The binder covered a mostly helical surface on its target, a Cro/CI family transcriptional regulator from Gammaproteobacteria. One target helix supplied much of this surface, and a neighbouring loop and the helices on either side of that loop extended it.

Target sequence: MKKSDVISYFGGSCNTAKALGIKHPSVSGWGEIIPQGRAYQIEKITKGKLKFNPQLYQNDTKTN

The starting design was an 87-residue minibinder: PSAVERAMMRLSPEELRAAKRVMRAVDRKVRKKGLSASFKDLIKTIDREMQKIDPKGSDKYDKVTFAAFLYMDEVLAIIEKERKLLN

Co-folded model of the target and the binder:
């Protein structure tokens, strides 16, 4: 799940932090791909509007 | 194995202790509220426990967050099923 998509959905990083119940610096400190646990949380609270993609959090696709 | 079980298998011993603490808090909330336990109740419970364990919301405990929300989802599904059986 891209940070940019999340920020856009909630209307800013402050609103994102409020929706997740976390502090704004935690949202600001996210990389381009947000943490897996937060991605799942966001899918639940958006009722699937933002989708959790487990492939973004697995690095073994080359060997298979 | 369930999604919760798979998530717990990926936890270090420290992460597993933290996840069990959060899950026990969810269980306590459900005992108090019974079938009245809501999505908001459990989200607030998880948030409160995660603030104690990881007050900054850092990446260190992200796997714990994932397991906790998977557990919440499973618990809410059970509650919803029980409500339907009573109606």
């Amino acid at each position: 799940m891209k940070k940019s998509d999340v920020i856009s959905y909630f209307g800013g990083s402050c609103n994102t932090a409020k929706a997740l119940g976390i502090k704004h610096p935690s949202v600001s400190g996210w990389g381009e791909i947000i943490p897996q646990g937060r991605a799942y949380q966001i899918e639940k609270i958006t009722k699937g509007k933002l989708k959790f993609n487990p492939q973004l959090y697995q690095n073994d696709t080359k060997t298979n | 194995p369930s999604a919760v079980e798979r998530a717990m298998m990926r936890l270090s011993p420290e992460e597993l202790r933290a996840a069990k603490r959060v899950m026990r808090a969810v269980d306590r909330k459900v005992r108090k509220k019974g079938l009245s336990a809501s999505f908001k109740d459990l989200i607030k419970t998880i948030d409160r426990e995660m603030q104690k364990i990881d007050p900054k919301g850092s990446d260190k405990y992200d796997k714990v967050t994932f397991a906790a929300f998977l557990y919440m989802d499973e618990v809410l599904a059970i509650i919803e099923k029980e409500r339907k059986l009573l109606n």

At the start, the binder's fourth helix presented D62, T65, F66, F69, L70 and D73 to the target, mainly along the stretch from P35 to K44. Binder F39 lay against target K44 and I45, and binder K56 reached target S26. All structures and outcomes were computed rather than measured, with each effect judged by comparing predicted interfaces. Each design made one substitution in the parent sequence, meaning the best binder up to that point.

The first design changed D to A at position 62, in the fourth helix. The aspartate had rested against target P35 and hydrogen bonded to the backbone of Q36 and G37. In terms of predicted binding, this was a step backward from the parent sequence. The variant could not be placed on the target with confidence, but alanine has no side-chain oxygen to accept those hydrogen bonds, which probably explained the loss.

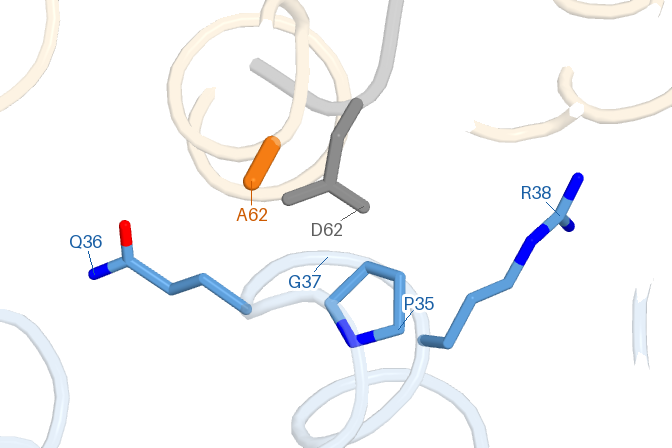
D to A at binder position 62, with the old side chain in gray, the new one in orange and target P35, Q36, G37 and R38 in blue. Here and below, any dashes link polar atoms that lie close in one sampled model; the text follows the consensus of the predictions, so the two can differ.

Next came G to S at position 57, in a binder loop, where the glycine had only grazed target S26 and R38. The model suggested that this left affinity where it was. The serine lay against target I22 and made a backbone hydrogen bond to S26, while binder D47 gained a hydrogen bond to target Q41. The added contacts brought no evident advantage, and the glycine stayed.

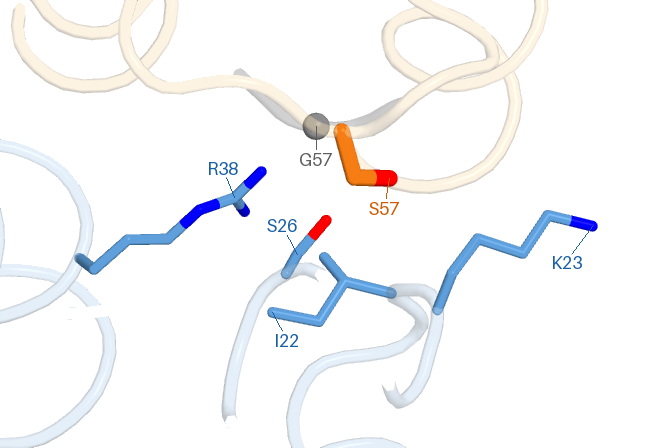
G to S at binder position 57, with target I22, K23, S26 and R38.

Changing D to G at position 62 removed the side chain that met target P35 and the backbone of Q36 and G37. The computed call was worse, and no reliable bound arrangement emerged. Like alanine, glycine presumably left those backbone groups without their partner, and it may also have loosened the binder's helix.

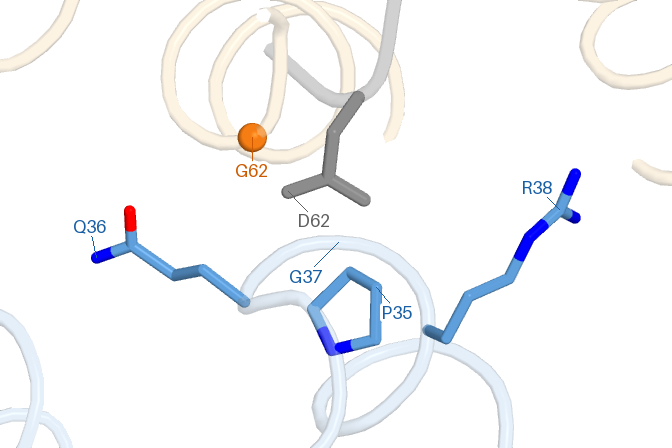
D to G at binder position 62, with target P35, Q36, G37 and R38.

The substitution of I to V at position 53 shortened a third-helix residue that had no lasting contact with the target. For predicted binding, it was neither a gain nor a loss. Valine made no consistent contact either, which probably explained the tie, and it was not kept.

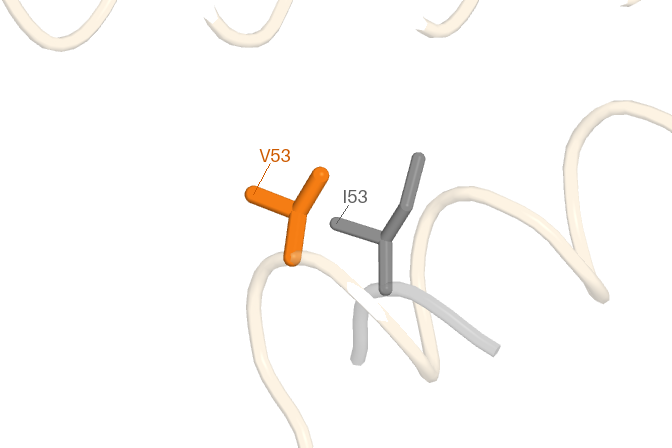
I to V at binder position 53, with no target residue close enough to be drawn.

Another design changed T to Y at position 65, where the fourth-helix threonine had sat against target G37. The model suggested that this left affinity lower than before, and it gave no dependable placement. A glycine on the target lets a partner helix approach closely, so there was probably too little room for a tyrosine ring.

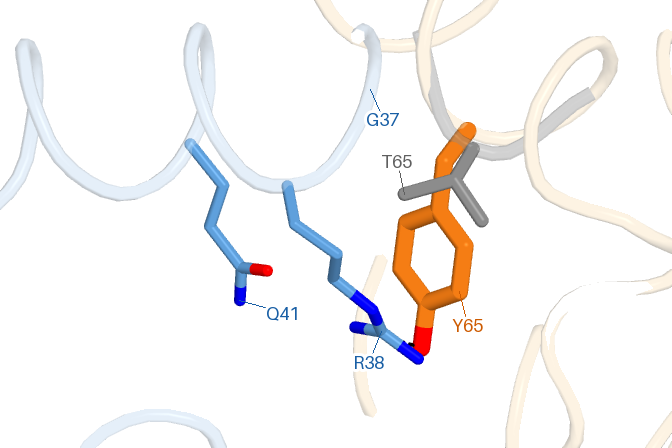
T to Y at binder position 65, with target G37, R38 and Q41.

One residue along, F to K at position 66 replaced a ring that had nestled among target Q36, G37, Y40 and F52. The predicted verdict was worse. The bound geometry was uncertain, but a flexible, charged lysine was plausibly a poor match for this partly aromatic patch.

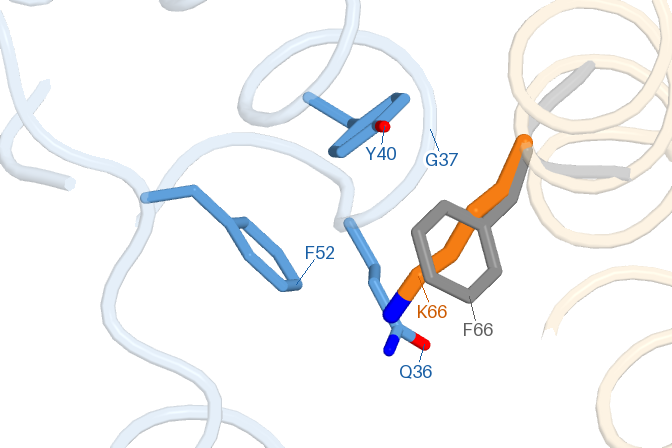
F to K at binder position 66, laid onto the earlier design's pose, with target Q36, G37, Y40 and F52.

In the third helix, D to G at position 47 removed an aspartate that had lightly brushed target L20 and G21. In terms of modelled binding, this was an improvement, and the design became the parent sequence. Glycine itself held no steady contact, but binder I43 now met target I45, and binder K56 formed a backbone-to-backbone hydrogen bond with target K23. Removing a charge from beside an uncharged patch may have let the surrounding surfaces settle together.

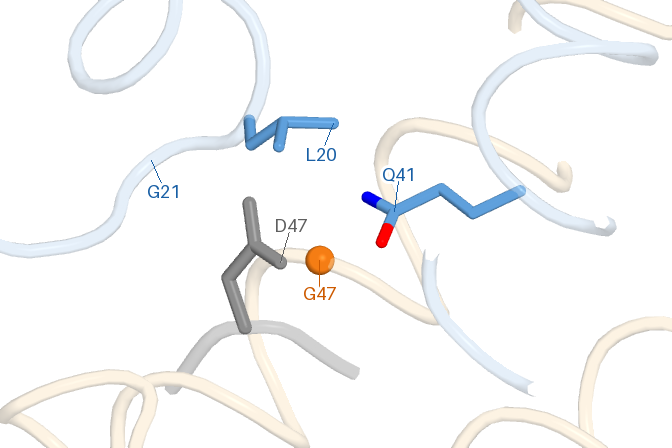
D to G at binder position 47, with target L20, G21 and Q41.

The following design changed R to Y at position 10, a first-helix site with no persistent target contact. The model put affinity about where it had been. Tyrosine also found no stable partner, as expected for a position outside the interface, and the arginine was retained.

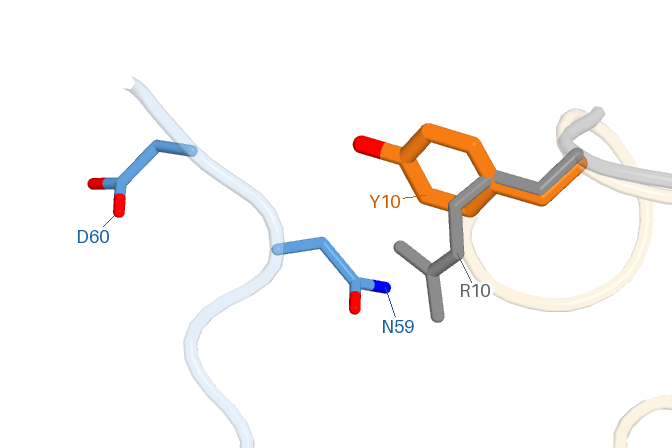
R to Y at binder position 10, with target N59 and D60.

F to K at position 66 was then tried in the parent sequence carrying G47, again replacing the ring against target Q36, G37, Y40 and F52. The computed call was far worse, with no trustworthy placement. The change at position 47 apparently could not make up for the missing aromatic packing.

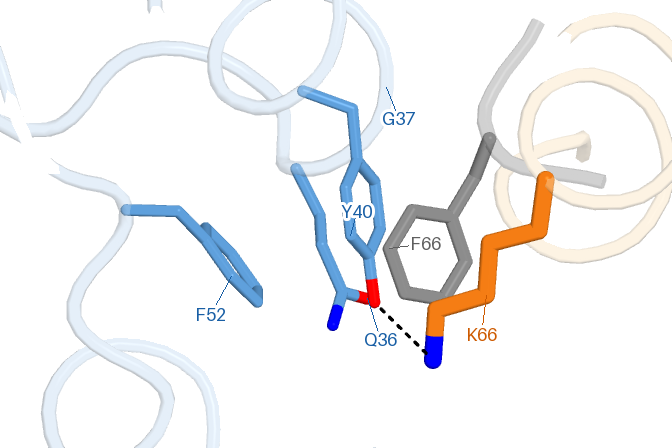
F to K at binder position 66, with target Q36, G37, Y40 and F52.

With D to Q at position 62, a design replaced an aspartate that touched target P35 and by now hydrogen bonded to the backbone of R38 as well as Q36 and G37. Predicted binding took a large step backward, and the complex could not be modelled confidently. Glutamine can form hydrogen bonds, but it is longer and neutral. The start of a helix, as here on the target, exposes backbone NH groups, which probably suited a short, negatively charged side chain better.

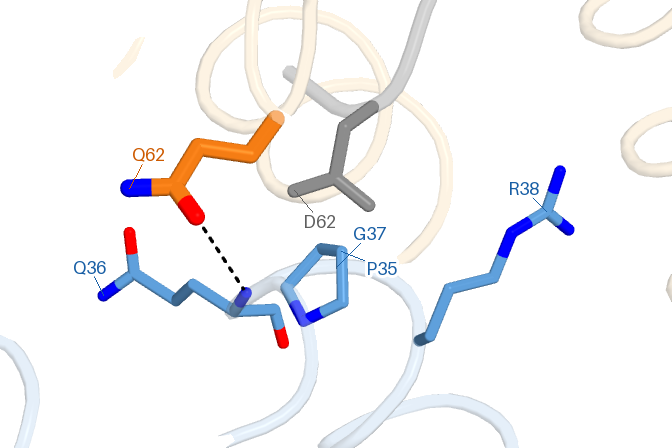
D to Q at binder position 62, with target P35, Q36, G37 and R38.

Changing T to V at position 65 put a methyl in place of a hydroxyl on the residue facing target G37. The model suggested that this left affinity higher than before, and the valine was carried forward. It packed against both G37 and R38 of the target. Unlike tyrosine, valine kept the compact shape of threonine, and it probably gained by being easier to bury.

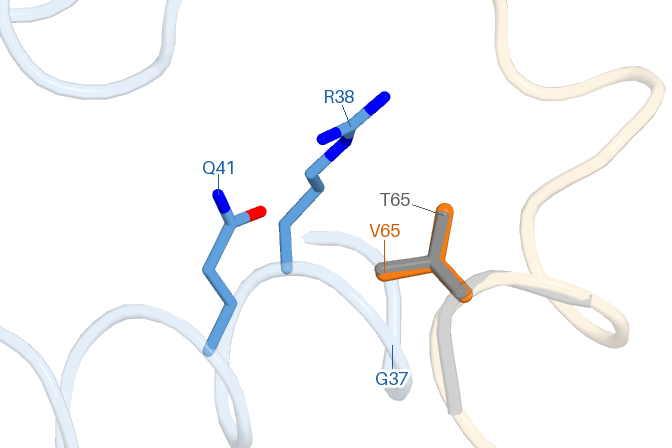
T to V at binder position 65, with target G37, R38 and Q41.

In the binder loop, K to A at position 56 trimmed a residue that had made backbone hydrogen bonds with target K23 and S26. The predicted verdict was better, and alanine joined the parent sequence. Those bonds persisted, so the contacts did not explain the gain. One possibility was relief of repulsion between the binder's lysine and target K23.

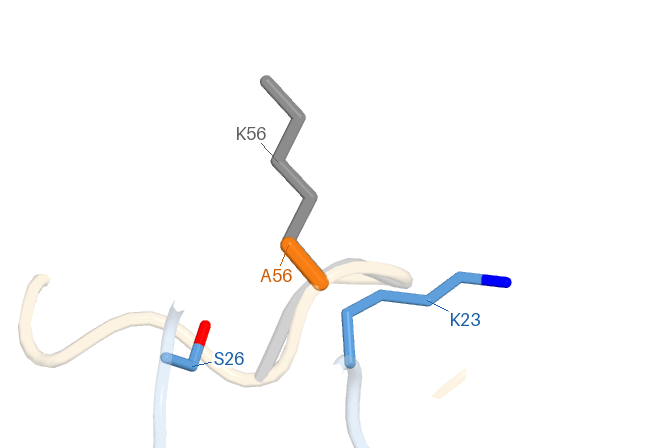
K to A at binder position 56, with target K23 and S26.

The substitution of D to E at position 62 lengthened the acid that met target P35 and the backbone of Q36, G37 and R38. In terms of computed binding, it was a large step backward. Glutamate kept those contacts except the bond to target R38. Binder V65 also lost its packing against R38, and binder D73 its packing against target Y40. Since the charge was unchanged, the extra length had probably disturbed the seating of the helix.

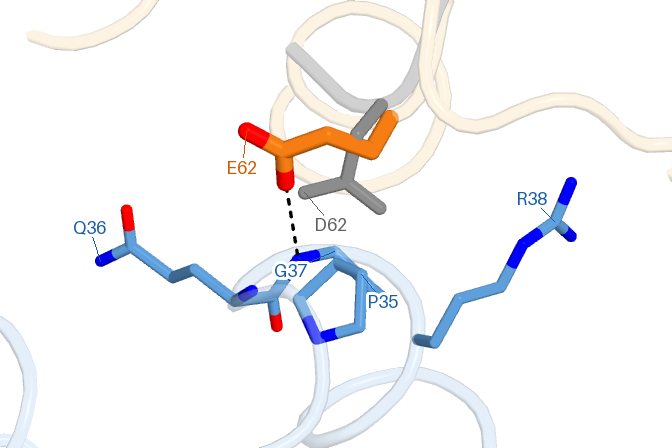
D to E at binder position 62, with target P35, Q36, G37 and R38.

Further along the fourth helix, L to F at position 70 replaced a leucine that had leaned on target Y40. The model suggested that this left affinity far lower than before. Phenylalanine only skimmed that tyrosine, and binder D73 stopped packing against it. The larger, rigid ring apparently could not fit where the branched leucine had.

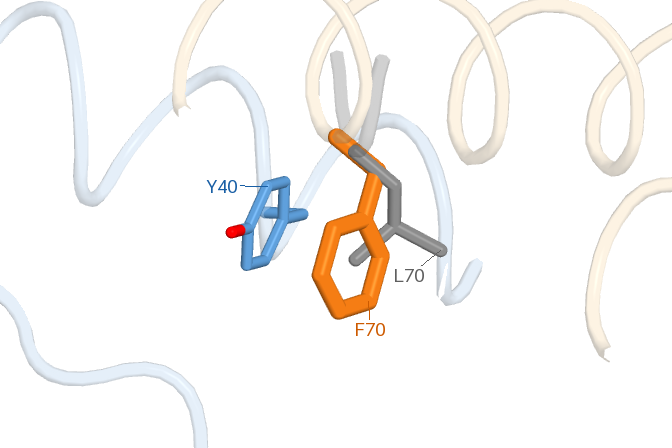
L to F at binder position 70, with target Y40.

A turn later, D to S at position 73 altered a residue that had packed against target Y40 and K44, with a hydrogen bond to the former and a salt bridge to the latter. The computed call was far worse. Serine kept only the hydrogen bond, which suggested that the charge pairing, the packing or both had mattered greatly.

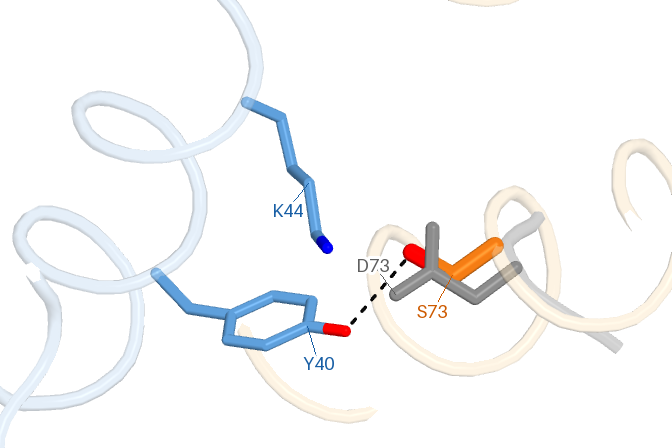
D to S at binder position 73, with target Y40 and K44.

Changing D to N at position 62 put an amide in place of the carboxylate beside target P35 and the backbone of Q36, G37 and R38. For predicted binding, this was a major setback. Asparagine preserved those contacts apart from the bond to target Q36, and binder V65 lost its packing against target R38. As asparagine is nearly the size of aspartate, the result pointed to a need for the carboxylate itself.

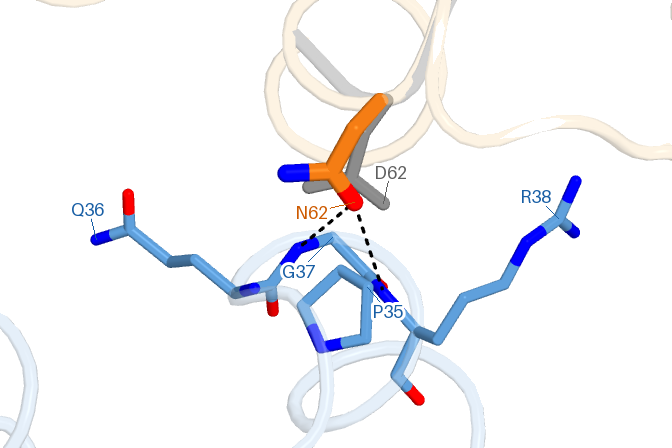
D to N at binder position 62, with target P35, Q36, G37 and R38.

Back in the loop, P to A at position 55 replaced a proline in marginal contact with target K23. The model left affinity essentially unchanged. Alanine made only glancing contact with target G21, I22 and K23, probably too little to matter, and the proline stayed.

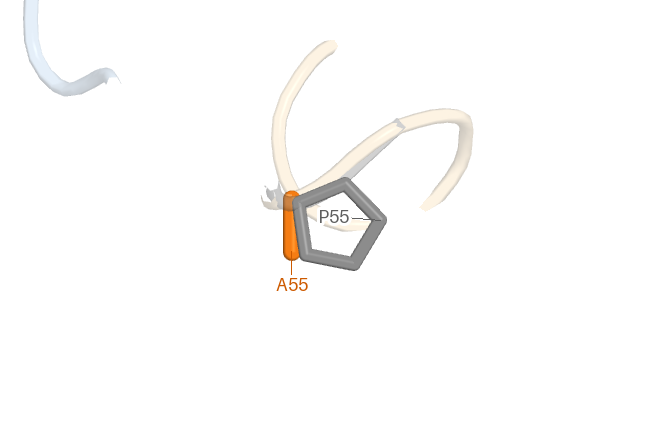
P to A at binder position 55, with no target residue close enough to be drawn.

With G to I at position 47, a side chain returned to a third-helix site where glycine had made no regular target contact. The predicted call was better, and this design became the parent sequence. Isoleucine lightly touched target A19, L20, G21 and Q41. It may have added some nonpolar contact and steadied the helix without restoring the charge of the original aspartate.

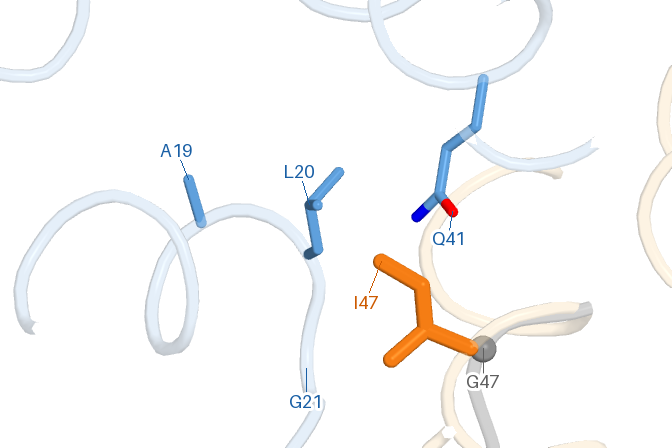
G to I at binder position 47, with target A19, L20, G21 and Q41.

In the same helix, F to S at position 39 removed a ring that by then packed only against target K44. In terms of predicted binding, this was an improvement, and it was kept. Serine had no sustained target contact, but binder I43 now packed against K44. The smaller residue may have made room for that contact.

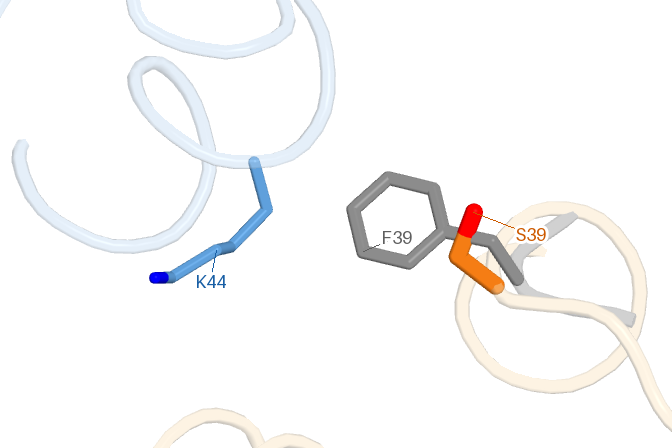
F to S at binder position 39, with target K44.

That design was the best overall, with predicted binding far better than that of the start. It carried S39, I47, A56 and V65.

Final sequence: PSAVERAMMRLSPEELRAAKRVMRAVDRKVRKKGLSASSKDLIKTIIREMQKIDPAGSDKYDKVVFAAFLYMDEVLAIIEKERKLLN

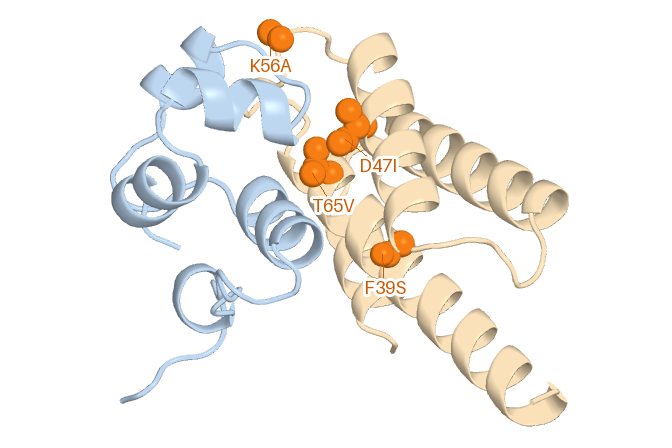
The whole final complex, with the target in pale blue, the binder in pale orange and the side chains that differ from the start as orange spheres.

The predictions favored an interface carried by the binder's fourth helix. Position 62 needed aspartate against the backbone of target Q36, G37 and R38, since smaller, longer and neutral replacements all fared worse. Position 65 did best with a compact, nonpolar valine over target G37. Phenylalanine at 66 and leucine at 70 suited the patch around target Y40, while aspartate at 73 engaged both Y40 and K44. Binder F69 against target Y40 and Q41, and binder M72 against target K44, completed this face, though neither was varied.

At the edges, the predictions favored isoleucine at 47, alanine at 56, where the backbone did the bonding, and a small serine at 39, with binder I43 covering target K44 and I45. They argued against an acid at 47, a bulky ring at 39, 65 or 70, lysine at 56 or 66, and giving up the aspartate at 62 or 73.